Q: The target is a GIY-YIG nuclease family protein from Hyphomicrobiales.

Target sequence: MANCPTDGGIYVLLARLEQPLTITRPRLAELEPGLYVYAGSAYGPGGLRSRLARHLRPDKPQRWHIDQITTRAETKYAIGWTDGKECELQAALAAGGNITYPLPGFGSSDCRSCPSHLLRIIL

Starting nanobody, numbered sequentially along the chain: DVQLVESGGGLVQAGGSLRVSCAASGRTSSVLVTGWFRQAPGKEREFVAAISLVTDSTYYADSVKGRFTISRDSAKNTVYLQMNSLKPEDTAVYYCAASNLVPDDGRLTESSFKYWGQGTQVTVSS

This is the structural model for those sequences.
Amino acid sequence: MANCPTDGGIYVLLARLEQPLTITRPRLAELEPGLYVYAGSAYGPGGLRSRLARHLRPDKPQRWHIDQITTRAETKYAIGWTDGKECELQAALAAGGNITYPLPGFGSSDCRSCPSHLLRIIL
Amino acid sequence: DVQLVESGGGLVQAGGSLRVSCAASGRTSSVLVTGWFRQAPGKEREFVAAISLVTDSTYYADSVKGRFTISRDSAKNTVYLQMNSLKPEDTAVYYCAASNLVPDDGRLTESSFKYWGQGTQVTVSS
């Protein structure tokens, strides 16, 4: 089999916060304890595996706004799919209901029609 | 879709070693965990080992810890199971399986794996 670039895709990070968490970027906010879902995509070099490896490491320099959350979450899960569009993934997650957007506009700079790519599940 | 092909099975004497391989092909970018299950005649399929292709974390069933080592070669999209100190009770069909889920706590059930190979026979003689 020839060596091909890894195909890109979309992913969900699930993160459980057991303590309140103050974040500073993109703006000052406090996240309540709870279950958070983040929709993302990885179509650059390294694909899904490289992107998810970065997100799941507990000890890393903070480069993305989501790093403030993933470095503090007590439990993290990742699910990936080959291909797909991040905005459609966000819409599918939101369609389930029982969610809020604690950080409007978070992670959605390339998709202004989405309220946020960070969702909090209301149980 | 994703295809998994096992190789390297065979007959080996007790105390010996064998390495089985699982090569993945197709649309593999969402394969995030690869693992091995085995099934002896008349028994249920049981978990053996898994490796996260994202974190490189490894997981082993208690019955194989210290004897089996799972590893990978990402350039070849291949996962290996090195089986040392083999015992007759290790005799089984070994199945490669792949998942698009990475749990933080390493808990994966058989239902977490979406793709399965056809299996390779490992027979350990006394």

A: Every structure and every effect on binding described here comes from computation, not experiment.

Q: What does p.Val102Ile do in the binder's CDR3?

A: It is expected to hurt. Val102 rests against target Leu56 and forms a backbone hydrogen bond with target Ala78. Isoleucine keeps the bond but loses the Leu56 contact, suggesting that the longer side chain fits less well. Valine stays.

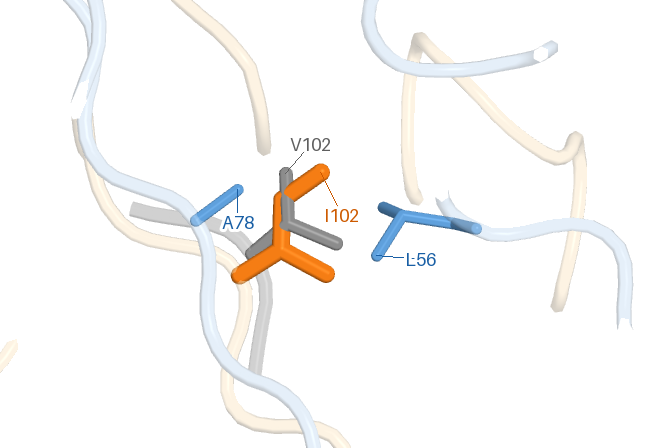
Binder p.Val102Ile near target Leu56 and Ala78, with the old side chain gray, the new one orange and target residues blue. These views use one predicted model apiece and draw its polar contacts as dashes; the description keeps to bonds found in a majority of the models.

Q: How about p.Arg27Lys + p.Asn100Asp?

A: Predicted affinity decreases sharply, and the mutant cannot be placed reliably on the target. Arg27 in CDR1 had touched target Thr82 and formed a salt bridge with target Asp83, while Asn100 in CDR3 hydrogen-bonded to the backbone of target Gly80. Lysine has a shorter reach, and aspartate lacks asparagine's side-chain donor. Either could matter, and neither is kept.

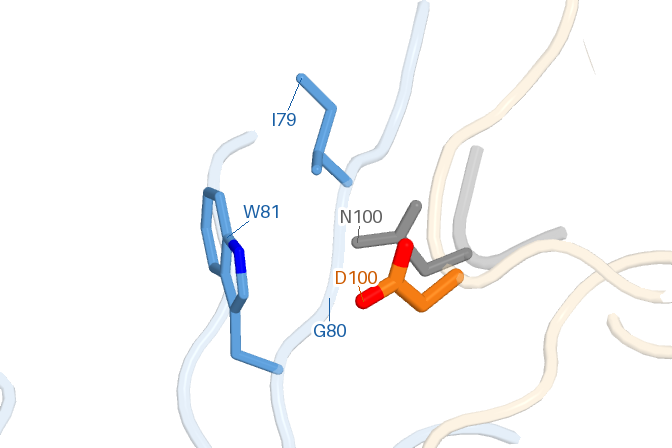
Binder p.Asn100Asp, overlaid on the earlier design's pose, beside target Ile79, Gly80 and Trp81.

Q: And p.Ser29Ala + p.Ser30Ala in CDR1?

A: The calculation favors this pair, making it the best design so far. Both serines hydrogen-bonded to target Thr82, and Ser29 also to the backbone of target Asp7. The alanines give up those bonds but still lie against target Asp7 and Trp81, respectively. Perhaps the hydroxyls did not repay the cost of shedding water.

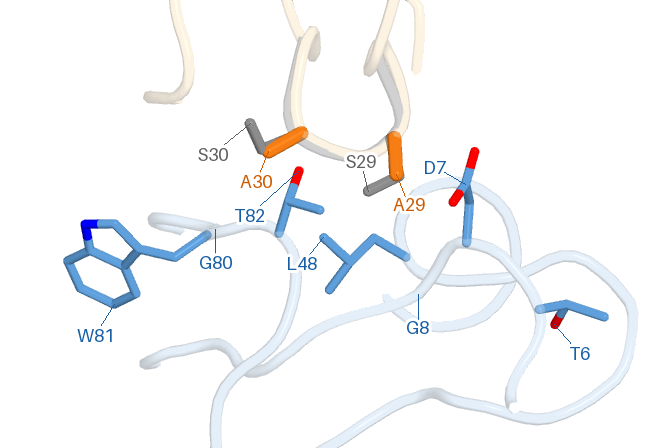
Binder p.Ser29Ala + p.Ser30Ala near target Asp7, Trp81 and Thr82.

Q: What happens with p.Ala29Ser + p.Ala30Ser + p.Asp104Tyr?

A: Predicted affinity decreases, so the alanines and Asp104 remain. The serines recover their hydrogen bonds to target Thr82, and Tyr104 in CDR3 touches target Thr75 and Tyr77 as aspartate did. Undoing the previous gain could explain the result, leaving tyrosine's own effect unclear.

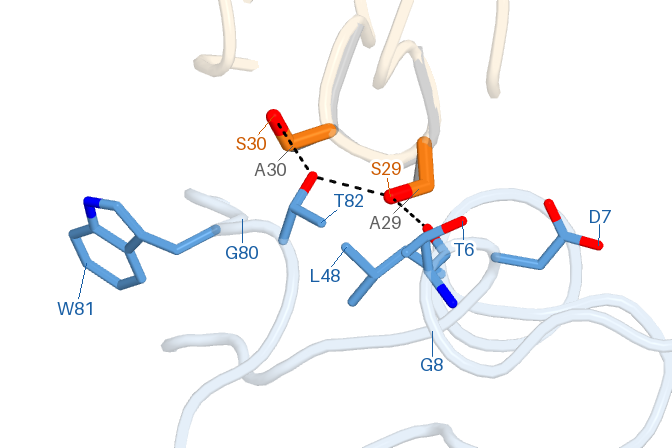
Binder p.Ala29Ser + p.Ala30Ser near target Asp7, Trp81 and Thr82.

Q: What about p.Pro103Ser in CDR3?

A: This substitution is expected to help and joins the best design so far. Serine lies against target Tyr77 as proline did, but its neighbors gain contacts. Binder Leu101 reaches Tyr77, Val102 settles against target Ala78, and Asp104 forms a backbone hydrogen bond with target Lys76. Removing proline's rigid ring probably lets the loop align better with this target strand.

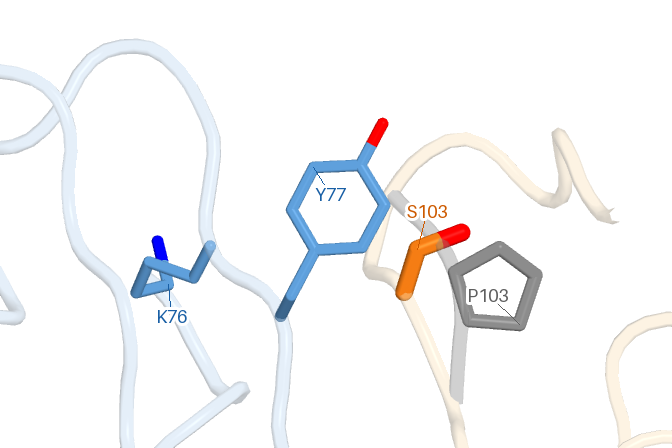
Binder p.Pro103Ser beside target Lys76 and Tyr77.

Q: How does p.Val31Ser + p.Val54Ser fare?

A: It is disfavored by the calculation, and both valines stay. Position 31 in CDR1 keeps its backbone hydrogen bond to target Arg49. In CDR2, Val54 touched target Leu52 and Ala53. Serine trades Leu52 for contact and a hydrogen bond with Arg49, while binder Thr55 gains contact with Ala53. Losing nonpolar cover on this helix may outweigh those gains, though Ser31 could also contribute.

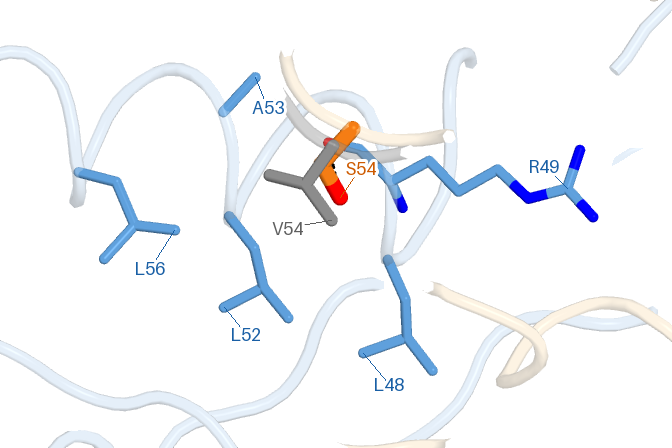
Binder p.Val54Ser near target Arg49, Leu52 and Ala53.

Q: What is the effect of p.Asp105Arg in CDR3?

A: Predicted affinity is essentially unchanged, so aspartate stays. It only grazes target Thr75 and Tyr77, whereas arginine rests on Thr75 and hydrogen-bonds to the backbone of target Glu74. These added contacts bring no clear benefit.

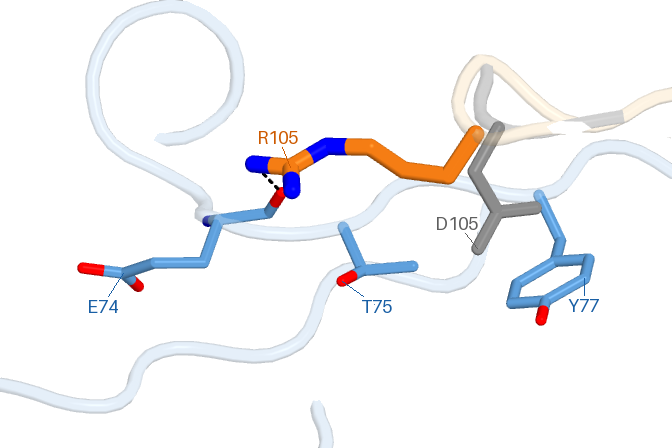
Binder p.Asp105Arg near target Glu74, Thr75 and Tyr77.

Q: And p.Leu32Phe + p.Asp105Arg + p.Phe113Tyr?

A: Predicted affinity increases, and all three enter the best design so far. Leu32 in CDR1 touched only target Leu52, but phenylalanine also reaches target Leu48, Arg49 and Gly80, spanning helix and strand. Arg105 repeats its earlier contacts and adds a salt bridge to target Glu74. Binder Val54 gains contact with Arg49, and Ser103 bonds to the backbone of target Lys76.

Position 113 in CDR3 makes no lasting target contact with either side chain. Since Arg105 alone was neutral, the ring filling space at 32 is a plausible cause, but no mutant isolates it.

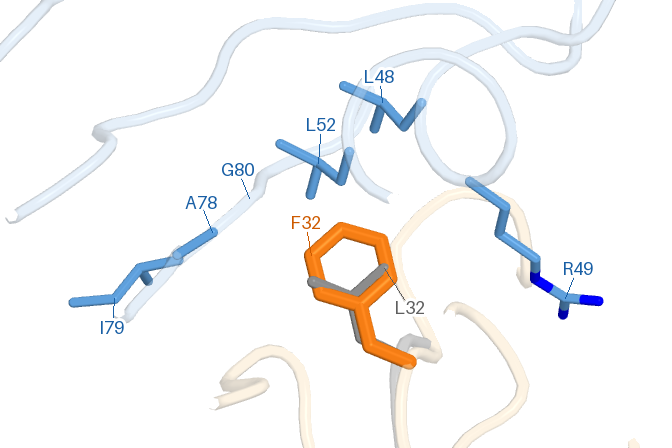
Binder p.Leu32Phe among target Leu48, Arg49, Leu52 and Gly80.

Q: What comes of p.Phe32Met + p.Ser103Glu + p.Arg105Tyr?

A: The combination is expected to hurt considerably and is dropped. Methionine retains target Leu48 and Leu52 but loses Arg49 and Gly80. Glu103 still touches target Tyr77 without serine's bond to Lys76. Tyr105 loses both the salt bridge and the hydrogen bond to target Glu74 and only brushes Thr75. Binder Thr55 also leaves target Leu56. The losses are too widespread to blame one substitution.

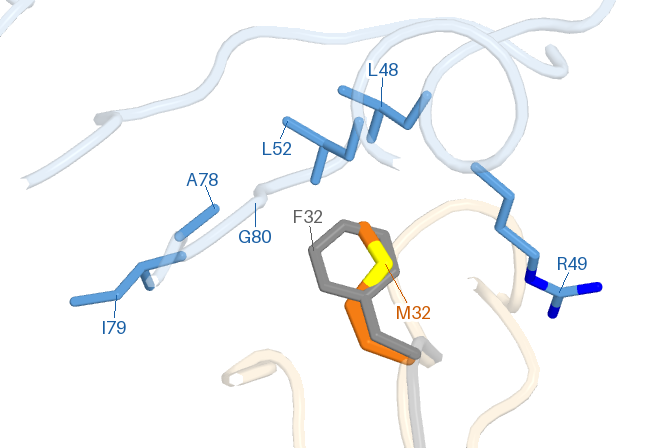
Binder p.Phe32Met among target Leu48, Arg49, Leu52 and Gly80.

Q: What about p.Ala29Leu + p.Val102Pro?

A: The calculation strongly disfavors it and finds no dependable binding arrangement, so neither is kept. Leucine may crowd target Asp7, where alanine sat. Val102 touched target Leu56 and paired its backbone with Ala78. Proline has no backbone amide hydrogen and could disrupt that pairing.

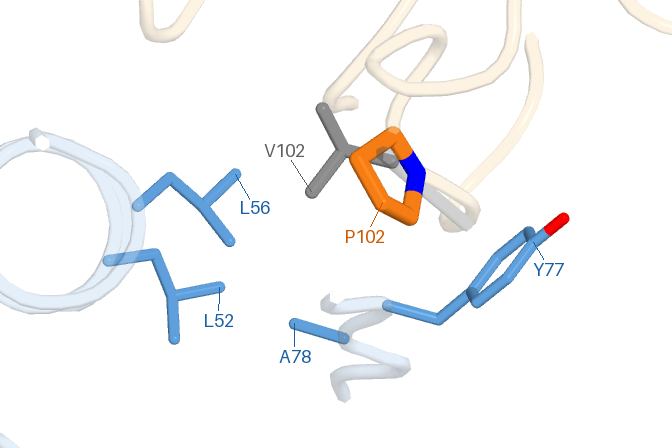
Binder p.Val102Pro, overlaid on the earlier design's pose, near target Leu56 and Ala78.

Q: And p.Ala29Leu + p.Val31Thr?

A: Predicted affinity decreases steeply, with no trustworthy model of the complex, and the pair is set aside. Val31 bonded to target Arg49 through its backbone, which the similarly shaped threonine could also do. Leu29 is shared with the previous mutant, so crowding near target Asp7 is the likelier, though unproven, explanation.

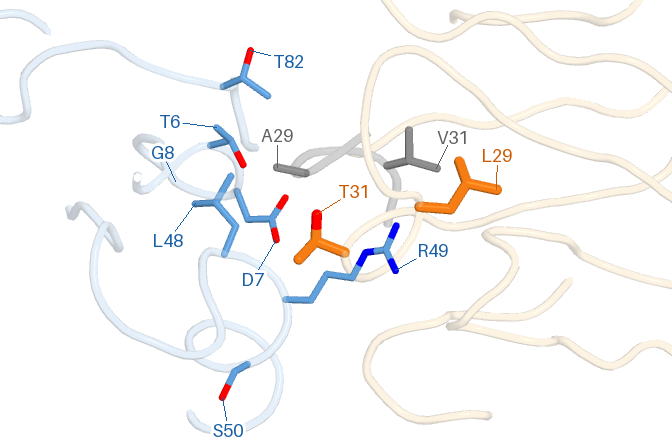
Binder p.Ala29Leu + p.Val31Thr, overlaid on the earlier design's pose, near target Asp7 and Arg49.

Q: What does p.Asp104Gln do?

A: It is expected to make little difference, and Asp104 stays. Glutamine still touches target Lys76 and pairs with its backbone, but loses the salt bridge, another hydrogen bond and contact with target Thr75. Binder Ser103 also loses its bond to Lys76, and Arg105 its contact with Thr75. This suggests that backbone pairing matters more here than charge.

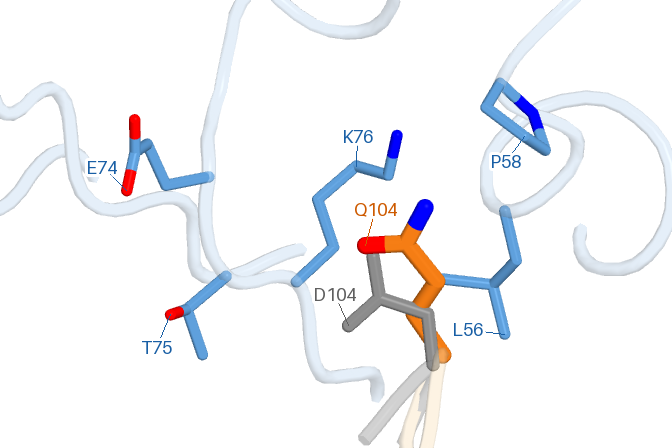
Binder p.Asp104Gln near target Thr75 and Lys76.

Q: How does p.Phe32Tyr + p.Arg105Tyr turn out?

A: It is heavily disfavored by the calculation and is not carried forward. Tyr32 touches the same target residues as phenylalanine but brings a hydroxyl into largely nonpolar surroundings. Tyr105 keeps target Thr75 and loses its bonds to Glu74. Binder Arg27 also stops resting on target Thr82, and Val54 on Arg49. Either tyrosine could be responsible, and Tyr105 has now appeared in two large predicted losses.

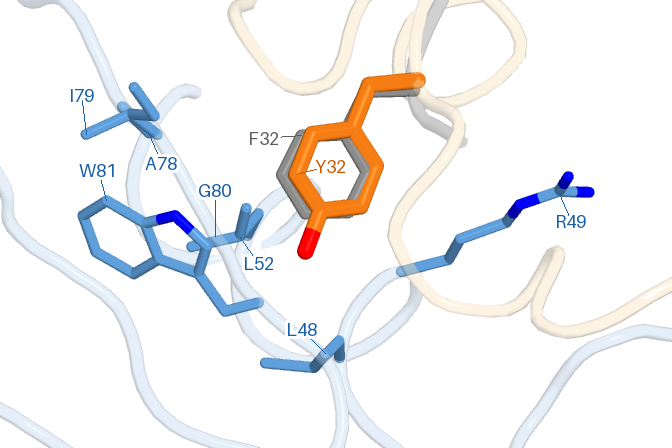
Binder p.Phe32Tyr among target Leu48, Arg49, Leu52 and Gly80.

Q: What about p.Arg27Tyr + p.Phe32Arg?

A: Both together are expected to hurt badly, and the binder's position becomes uncertain. Tyrosine cannot reproduce Arg27's salt bridge to target Asp83. Arginine at 32 would put a positive charge between target Leu48 and Leu52, beside the positive Arg49. Either could explain the result, and the best design so far stands.

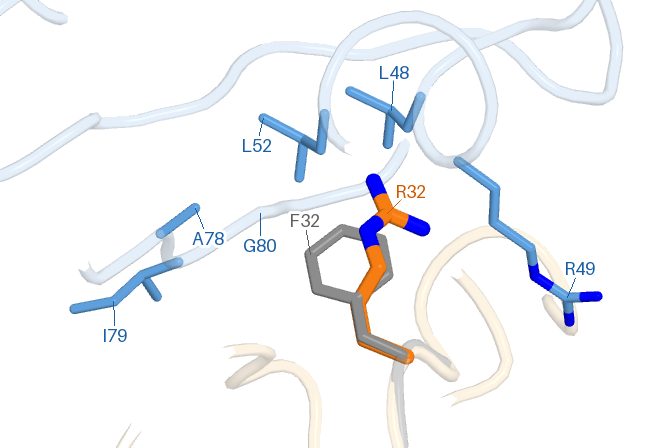
Binder p.Phe32Arg, overlaid on the earlier design's pose, among target Leu48, Arg49 and Leu52.

Q: And p.Phe32Ile + p.Asn100Ser + p.Leu101Thr?

A: Predicted affinity decreases greatly, no convincing complex emerges, and none is kept. All three side chains shrink. Isoleucine may not span target Leu48 to Gly80, serine may fall short of Asn100's side-chain bond to Gly80, and threonine offers less nonpolar surface than Leu101 did to target Tyr77 and Ile79. Their separate effects are unknown.

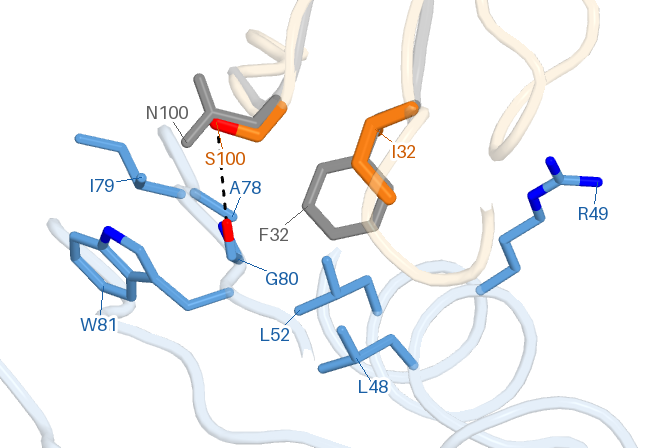
Binder p.Phe32Ile + p.Asn100Ser near target Leu48, Leu52 and Gly80.

Q: Which design is best overall?

A: The one carrying p.Ser29Ala + p.Ser30Ala + p.Leu32Phe + p.Pro103Ser + p.Asp105Arg + p.Phe113Tyr. Its predicted affinity is far above the starting design's, and its interface is modelled with confidence.

Its sequence: DVQLVESGGGLVQAGGSLRVSCAASGRTAAVFVTGWFRQAPGKEREFVAAISLVTDSTYYADSVKGRFTISRDSAKNTVYLQMNSLKPEDTAVYYCAASNLVSDRGRLTESSYKYWGQGTQVTVSS

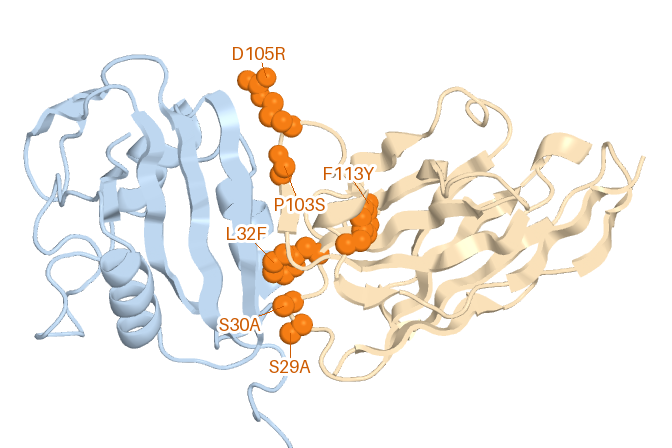
The whole final complex, with the target pale blue, the binder pale orange and side chains that differ from the start as orange spheres.

Q: What does this target want from a binder?

A: The predictions favor a CDR3 that runs along the target's strand, with the backbones of binder positions 100, 102 and 104 bonding to target Gly80, Ala78 and Lys76. Valine suits 102 better than isoleucine, and serine suits 103 better than proline. Charge at 104 or 105 shows little benefit by itself.

They also favor nonpolar cover for the target's helix, with binder Phe32 against Leu48 and Leu52 and Val54 against Leu52 and Ala53. Small alanines suit binder positions 29 and 30. Binder Arg27, Asn100 and Leu101 appear worth keeping for their contacts with target Asp83, Gly80 and Ile79, respectively.

The predictions argue against bulk at 29, proline at 102, tyrosine at 105, and smaller, polar or charged replacements for Phe32, although each of these warnings comes from mutants with several substitutions.